User: The target is the chemotaxis protein CheW from Halobacteroidaceae: MNQLQSKGIVTDLELVIFRLNQKEYGVKVLETQEIIEMQEITRVPNVPKFIRGIINLRGQIIPTIDLKKRFNLKESKKPIEERIIIVEAEGNKVGIVVDEVIEILDLSNKQISPSVKINREINEKYLKKVFKFKDRSLILLNLTPILSPDKIKEVGLNNVQKD

The starting binder is a nanobody, numbered sequentially: QVQLQESGGGLVQPGGSLRLSCAASGSTVIFLLMGWYRQPPGKQREWVATITFGGVTDYADSVKGRFAISRDNAKNTVYLQMNDLKPEDTAVYYCNANYLGSESWGQGTQVTVSS

The predicted pose of the binder on its target:
């Protein structure tokens, strides 16, 4: 099954698996810098509701977003142990708040099954792949459009100058 | 529980070099971030360097250009090459690894730079 992706794409596939509500999502380990415990997020005025604010991580000011609000998802399962995943796409380092981090899953050289199930809750541009691994349905995210809004960049740049 | 063991500390003259190693024993876990911190005498623990699973490095300003962090993902081991050592680099050096937001710390290895 996994070999059907062989038309020009060879990947080592390690994912950080996390939960939003009842569903499991993944981002590539190679797009991830670190996972941190929740810390005080400094609010920034006049930003979209999906922007929680900024954090200071070892002297870096990092804009932080609420991923459920970024996806227009309503709360349907309470977070158990929220985490901030520090991700980077196209030079932009951003913290994403998730309900729970489950594991880091190494899918290299493993069999996965493509899923034909359409995820109607989240805009398809934010999804790279939906697949099954064993009994789990996993949604691999496309970080580029998730992190692309200019407001995220502006929050990071403006508050760096305030340092 | 993941256990981290540092090695490679010692006494060295100013301008000398040391290479620290830290291995995660018995673990097949992928650590996103591994790194080194240090605690100089009478001071609080301070960050030295970090390295991601993908090999992206970051350094404290005080060690840039003199220290190099690297990792061997197959061995779950992180290294710190310390060159051009100065008396102010004297500290206990601690290995740090992060799994799912939970940090693990080694016991520390003493580095002493003295003429």
């Amino acid at each position: 099954m996994n070999q059907l992706q062989s038309k020009g794409i060879v990947t080592d596939l390690e994912l950080v698996i996390f939960r939003l509500n009842q569903k499991e999502y993944g981002v590539k380990v190679l797009e991830t810098q670190e996972i941190i415990e929740m810390q005080e997020i400094t609010r920034v005025p006049n930003v979209p509701k999906f922007i929680r604010g900024i954090i200071n991580l070892r002297g870096q000011i990092i804009p932080t977003i609420d991923l459920k609000k970024r996806f227009n998802l309503k709360e349907s399962k309470k977070p158990i142990e929220e985490r901030i995943i520090i991700v980077e796409a196209e030079g932009n380092k951003v913290g994403i708040v998730v309900d729970e981090v489950i594991e880091i899953l190494d899918l290299s050289n493993k069999q996965i099954s493509p899923s034909v199930k359409i995820n109607r809750e989240i805009n398809e541009k934010y999804l790279k792949k939906v697949f099954k691994f064993k009994d789990r349905s996993l949604i691999l995210l496309n970080l580029t459009p998730i992190l692309s809004p200019d407001k995220i960049k502006e929050v990071g740049l403006n508050n760096v100058q305030k340092d | 529980q993941v256990q981290l063991q540092e090695s490679g500390g010692g006494l060295v003259q100013p301008g000398g070099s040391l290479r620290l190693s830290c291995a995660a024993s018995g673990s097949t876990v992928i650590f996103l971030l591994m790194g080194w911190y240090r605690q100089p005498p009478g001071k609080q623990r301070e960050w030295v360097a970090t390295i991601t699973f993908g090999g992206v490095t970051d350094y404290a300003d005080s060690v840039k250009g003199r220290f190099a962090i690297s990792r061997d993902n197959a061995k779950n081991t992180v290294y710190l090459q310390m060159n051009d050592l100065k008396p102010e680099d004297t500290a206990v050096y601690y290995c740090n690894a992060n799994y799912l937001g939970s940090e693990s710390w080694g016991q520390g290895t003493q580095v002493t730079v003295s003429s």

Model: All structures and binding outcomes here are computed predictions, not measurements.

User: Should I prioritize a mutant with Leu33→Lys, Tyr99→Arg and Leu100→Ile?

Model: No, predicted binding falls sharply. In the parent, binder Leu33 touches target Glu34, while Tyr99 and Leu100 in CDR3 lie against target Ile104. The mutant has no reliable bound structure, and no single mutation can be blamed.

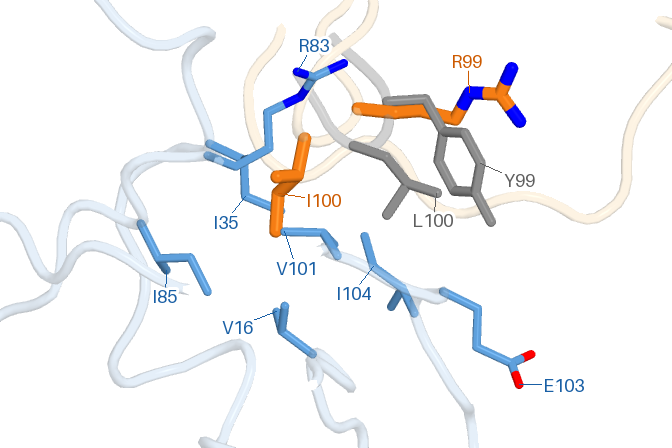
Leu100→Ile and Tyr99→Arg overlaid on the parent's pose near target Ile35, Val101 and Ile104, with old side chains gray, new ones orange and target residues blue. Dashes in these pictures mark polar contacts in a single prediction; a bond that most other predictions lack is treated as absent in the text.

User: Does Thr57→Pro hurt binding?

Model: No, it is predicted to help, and this mutant becomes the parent. Neither residue keeps contact with the target, so contacts don't explain the gain. Proline may stiffen CDR2 in a useful shape.

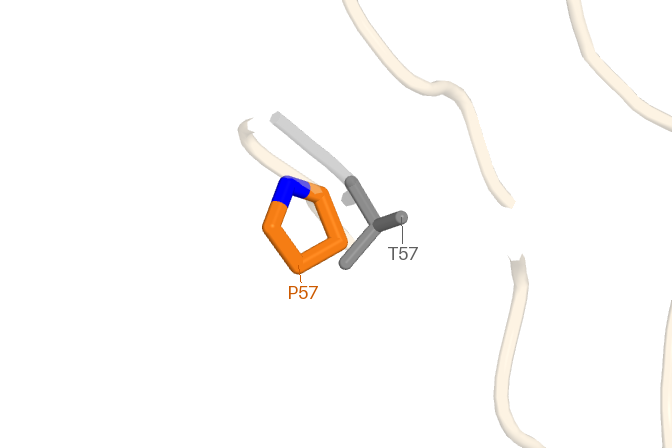
Thr57→Pro, with no target residue close enough to show.

User: Verdict on Gly54→Ala?

Model: Neutral in the prediction, so the parent stays. The added methyl in CDR2 rests on target Leu30, which glycine only grazes, and binder Ile30 reaches target Asp106. These additions seem too small to matter.

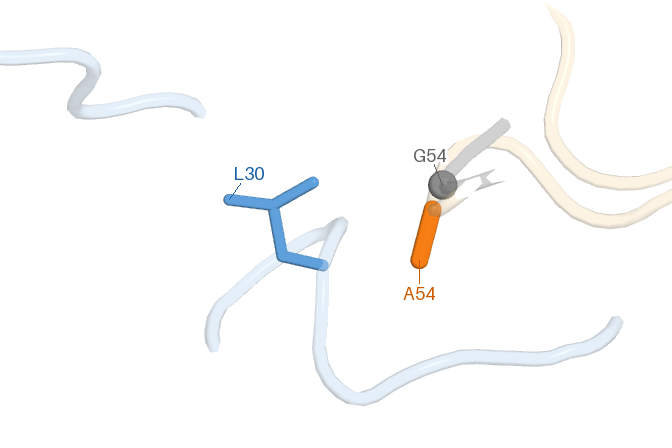
Gly54→Ala beside target Leu30.

User: True or false: combining Thr52→Asn, Gly54→Ala and Tyr99→Gly would cost binding.

Model: True, the predicted loss is large, and no trustworthy complex emerges. In the parent, binder Thr52 touches target Gln33 and Tyr99 covers target Ile104. Since Ala54 alone is harmless, suspicion falls on the other two, particularly the removal of a whole aromatic ring.

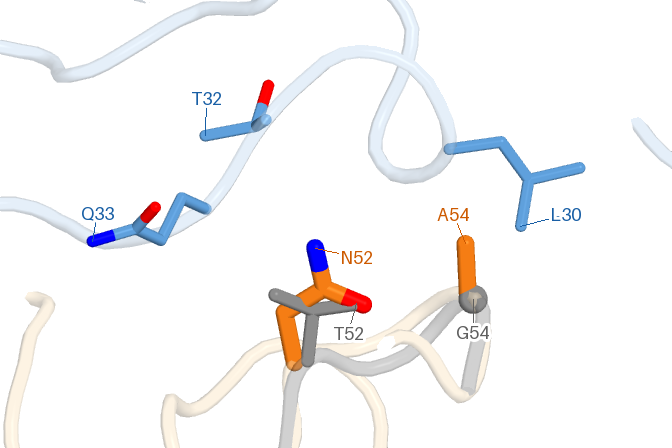
Thr52→Asn and Gly54→Ala overlaid on the parent's pose near target Leu30, Thr32 and Gln33.

User: Would I regret ordering Phe53→Tyr, Gly54→Ala and Leu100→Ile together?

Model: No, predicted binding improves, and all three carry forward. Binder Tyr53 keeps the ring against target Val29 and Leu30, while Ala54 only brushes Leu30. Ile100 adds target Ile35 and Val101 to the parent's contacts with Glu103 and Ile104, so its branched shape may suit this largely hydrophobic patch.

Binder Leu33 also gains a backbone hydrogen bond with target Gln33, though binder Leu32 and Tyr99 lose some packing. The credit belongs to the combination.

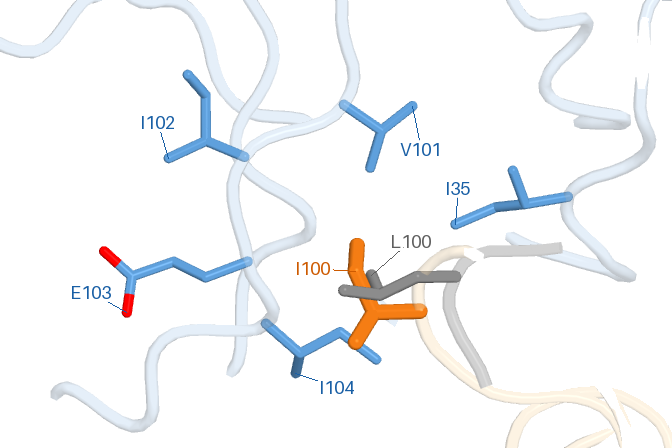
Leu100→Ile among target Ile35, Val101, Glu103 and Ile104.

User: Should I prioritize Thr52→Asn on its own?

Model: No particular reason; predicted binding is about the same, and the parent stays. Both small polar side chains sit against target Gln33, and a new salt bridge from binder Asp58 to target Lys93 brings no evident benefit. This points toward Tyr99→Gly as the problem in the earlier combination, although the parent differs.

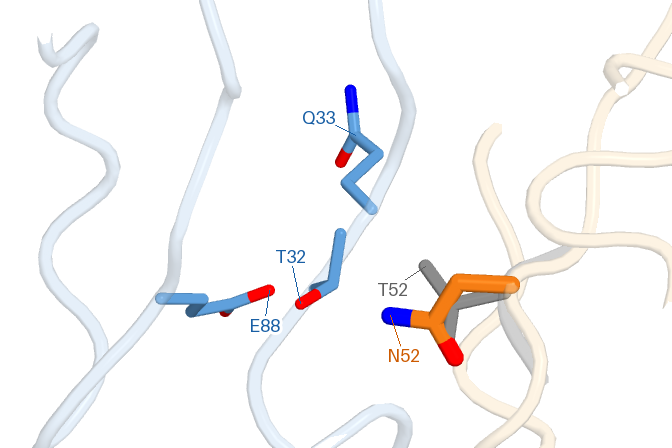
Thr52→Asn near target Thr32, Gln33 and Glu88.

User: Does combining Leu33→Thr, Ala54→Val and Asn98→Trp hurt binding?

Model: Yes, severely, according to the prediction, which finds no dependable binding arrangement. In the parent, binder Leu33 lies against target Gln33 and Glu34, and Asn98 hydrogen-bonds to the backbone of target Ile35. Threonine may cover too little and tryptophan may crowd that backbone, but their effects cannot be separated from valine's.

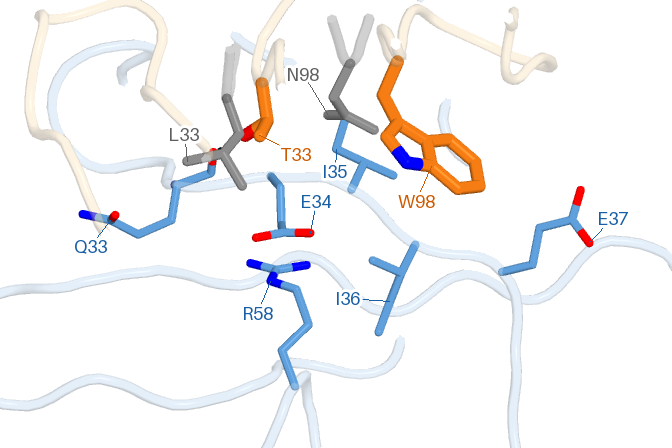
Leu33→Thr and Asn98→Trp near target Gln33, Glu34, Ile35 and Arg58.

User: Verdict on Tyr53→Leu?

Model: Strongly detrimental in the prediction, with no convincing complex. Phenylalanine and tyrosine both lie against target Val29 and Leu30 from this CDR2 position. Leucine is hydrophobic too, so the site probably needs a broad, flat ring.

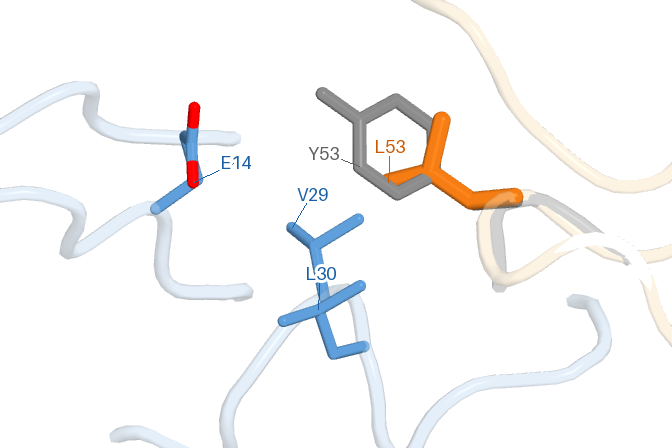
Tyr53→Leu overlaid on the parent's pose near target Glu14, Val29 and Leu30.

User: True or false: Leu33→Lys alone would cost binding.

Model: True, predicted binding drops steeply, and the mutant's placement is uncertain. Lysine might seem a good partner for target Glu34, but it replaces CDR1's leucine packing on target Gln33 and Glu34 with a charge that is costly to bury. It could account for the first mutant's loss too.

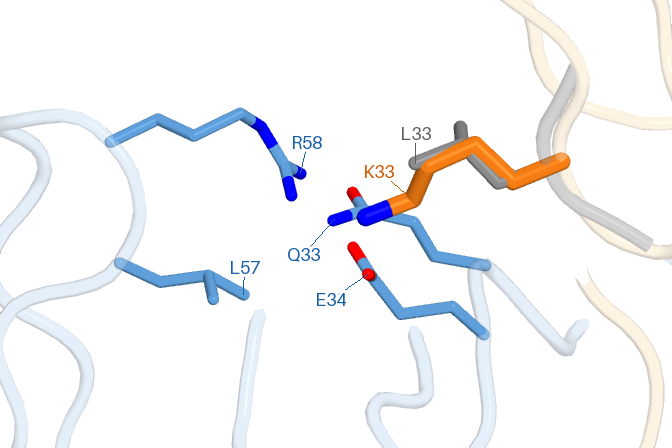
Leu33→Lys overlaid on the parent's pose near target Gln33, Glu34 and Arg58.

User: Would I regret ordering Leu33→Arg?

Model: Probably; predicted binding gets much worse. Arginine forms a salt bridge with target Glu34, but sits close to the positive target Arg58 and loses leucine's packing and backbone hydrogen bond with target Gln33. A new hydrogen bond from binder Tyr53 to target Glu14 does not compensate. Together with lysine, this suggests positive charge suits the position poorly.

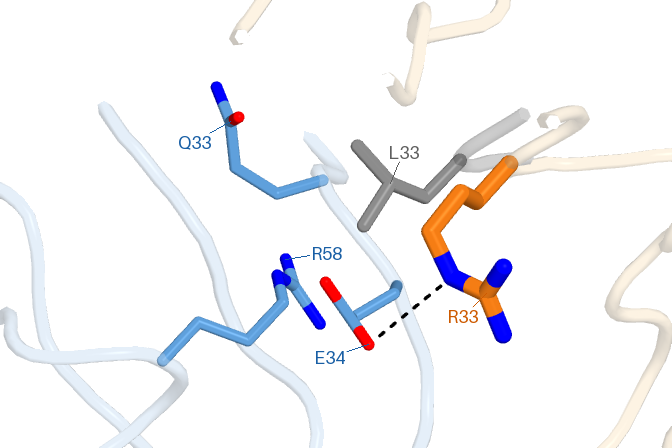
Leu33→Arg near target Gln33, Glu34 and Arg58.

User: Should I prioritize the binder's Glu103→Asn?

Model: Yes, predicted binding rises, making this the parent. Neither side chain at this CDR3 position has a lasting target contact. Elsewhere, binder Ile30 gains target Asp106, Leu32 regains target Val29, and Tyr99 returns to target Ile104. The effect looks indirect, perhaps through loop shape or less negative charge facing an acidic surface.

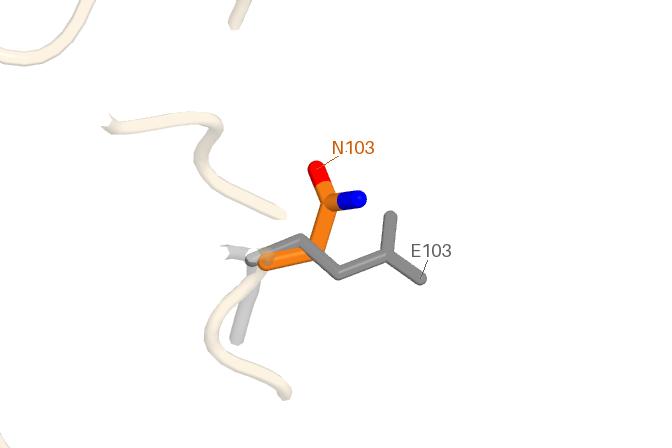
Glu103→Asn, with no target residue close enough to show.

User: Does Val56→Arg hurt binding?

Model: No, predicted binding is essentially unchanged, and the parent stays. Valine in CDR2 has no stable target contact, whereas arginine forms a salt bridge with target Glu88. At the interface's edge, water probably competes for both charges, leaving little net gain.

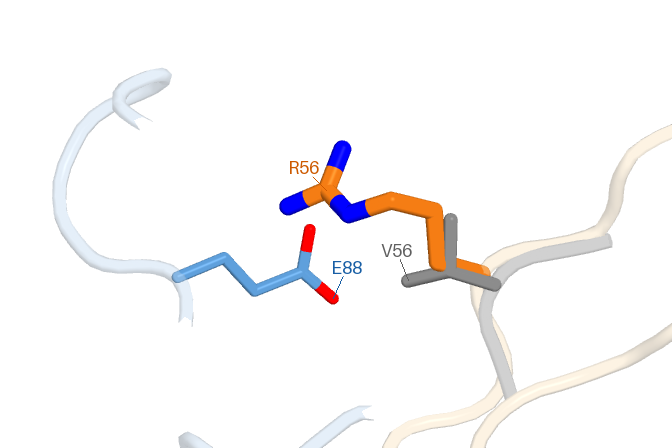
Val56→Arg beside target Glu88.

User: Verdict on Asn98→Tyr, Tyr99→Leu and Ile100→Phe together?

Model: Highly detrimental in the prediction, leaving no credible bound structure. The parent's CDR3 hydrogen-bonds to the target Ile35 backbone through Asn98 and covers target Ile104 with Tyr99 and Ile100. New rings at 98 and 100 may not fit, though no mutation is isolated.

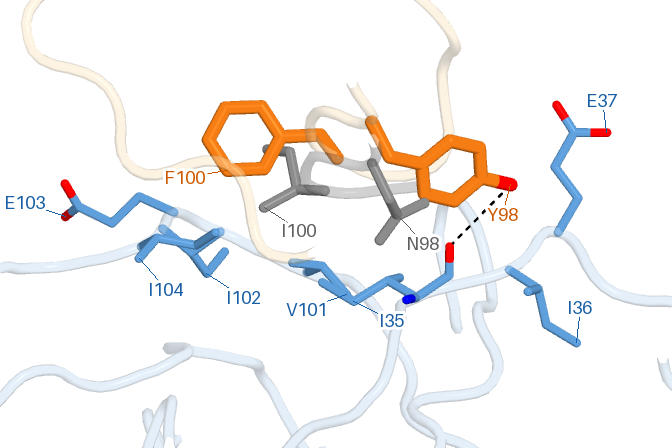
Ile100→Phe and Asn98→Tyr near target Ile35, Glu37, Val101 and Ile104.

User: True or false: Ile30→Ala, Leu32→Asn and Tyr99→His together would cost binding.

Model: True, much of the predicted binding is lost. Binder Ala30 keeps target Ile104 but loses Glu14 and Asp106. Binder Leu32 spans target Val29, Thr32, Glu34, Ile35 and Ile104, whereas asparagine retains only Ile35. Binder His99 scarcely reaches Ile104, and the backbone bond to target Gln33 disappears. Together, smaller or more polar side chains seem to undo the hydrophobic center of the interface.

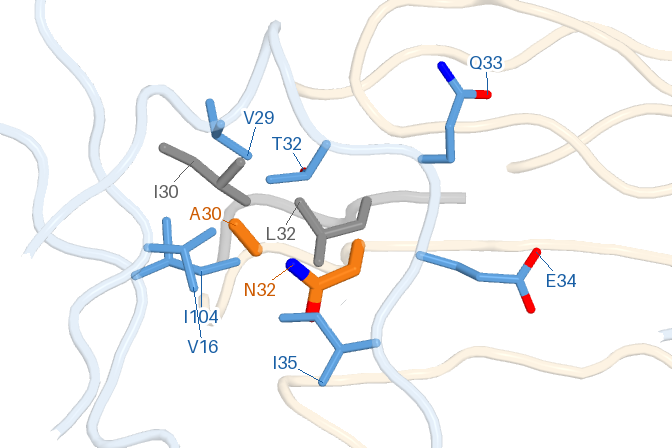
Leu32→Asn and Ile30→Ala near target Val16, Val29, Ile35 and Ile104.

User: Would I regret ordering the binder's Val29→Ser?

Model: Probably; predicted binding becomes far weaker. Neither residue holds a target contact, yet binder Leu33 loses its packing and backbone bond with target Gln33, and Ala54 leaves target Leu30. Binder Tyr53 gains a hydrogen bond to target Glu14 without rescuing it. Valine may support CDR1 from within.

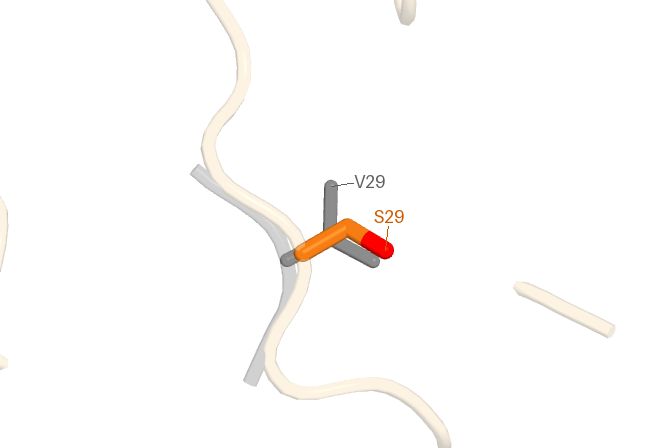
Val29→Ser, with no target residue close enough to show.

User: Which design is best overall?

Model: The one carrying Phe53→Tyr, Gly54→Ala, Thr57→Pro, Leu100→Ile and Glu103→Asn. It has a confidently modelled interface and is predicted to bind far better than the starting nanobody: QVQLQESGGGLVQPGGSLRLSCAASGSTVIFLLMGWYRQPPGKQREWVATITYAGVPDYADSVKGRFAISRDNAKNTVYLQMNDLKPEDTAVYYCNANYIGSNSWGQGTQVTVSS

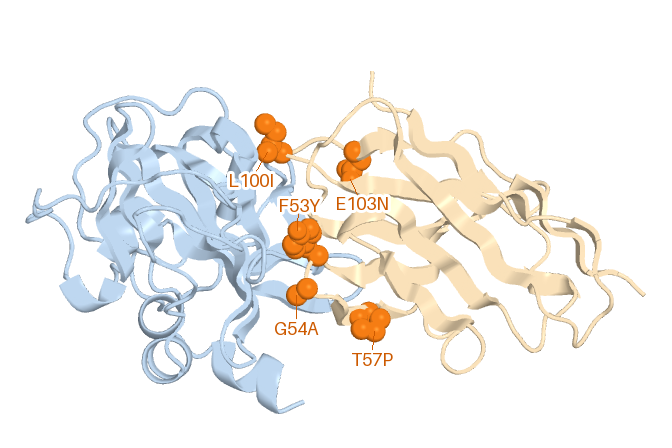
The whole final complex, with the target pale blue, the binder pale orange and side chains that differ from the start as orange spheres.

User: What does this target want from a binder?

Model: The predictions favor aliphatic side chains at binder positions 30, 32 and 100, with Tyr99 alongside, around target Ile104 and Ile35. They favor an aromatic ring at binder 53 against target Val29 and Leu30, leucine at binder 33 against target Gln33 and Glu34, and Asn98 bonding to the target Ile35 backbone. Binder 52 accepts threonine or asparagine, and 54 glycine or alanine. Away from direct contact, binder Val29, Pro57 and Asn103 are preferred.

They disfavor positive charge at binder 33, leucine at 53 and serine at 29. On the evidence of combined mutations only, they also argue against bulky rings at 98 and shrinking the hydrophobic center. Extra peripheral salt bridges bring no predicted gain.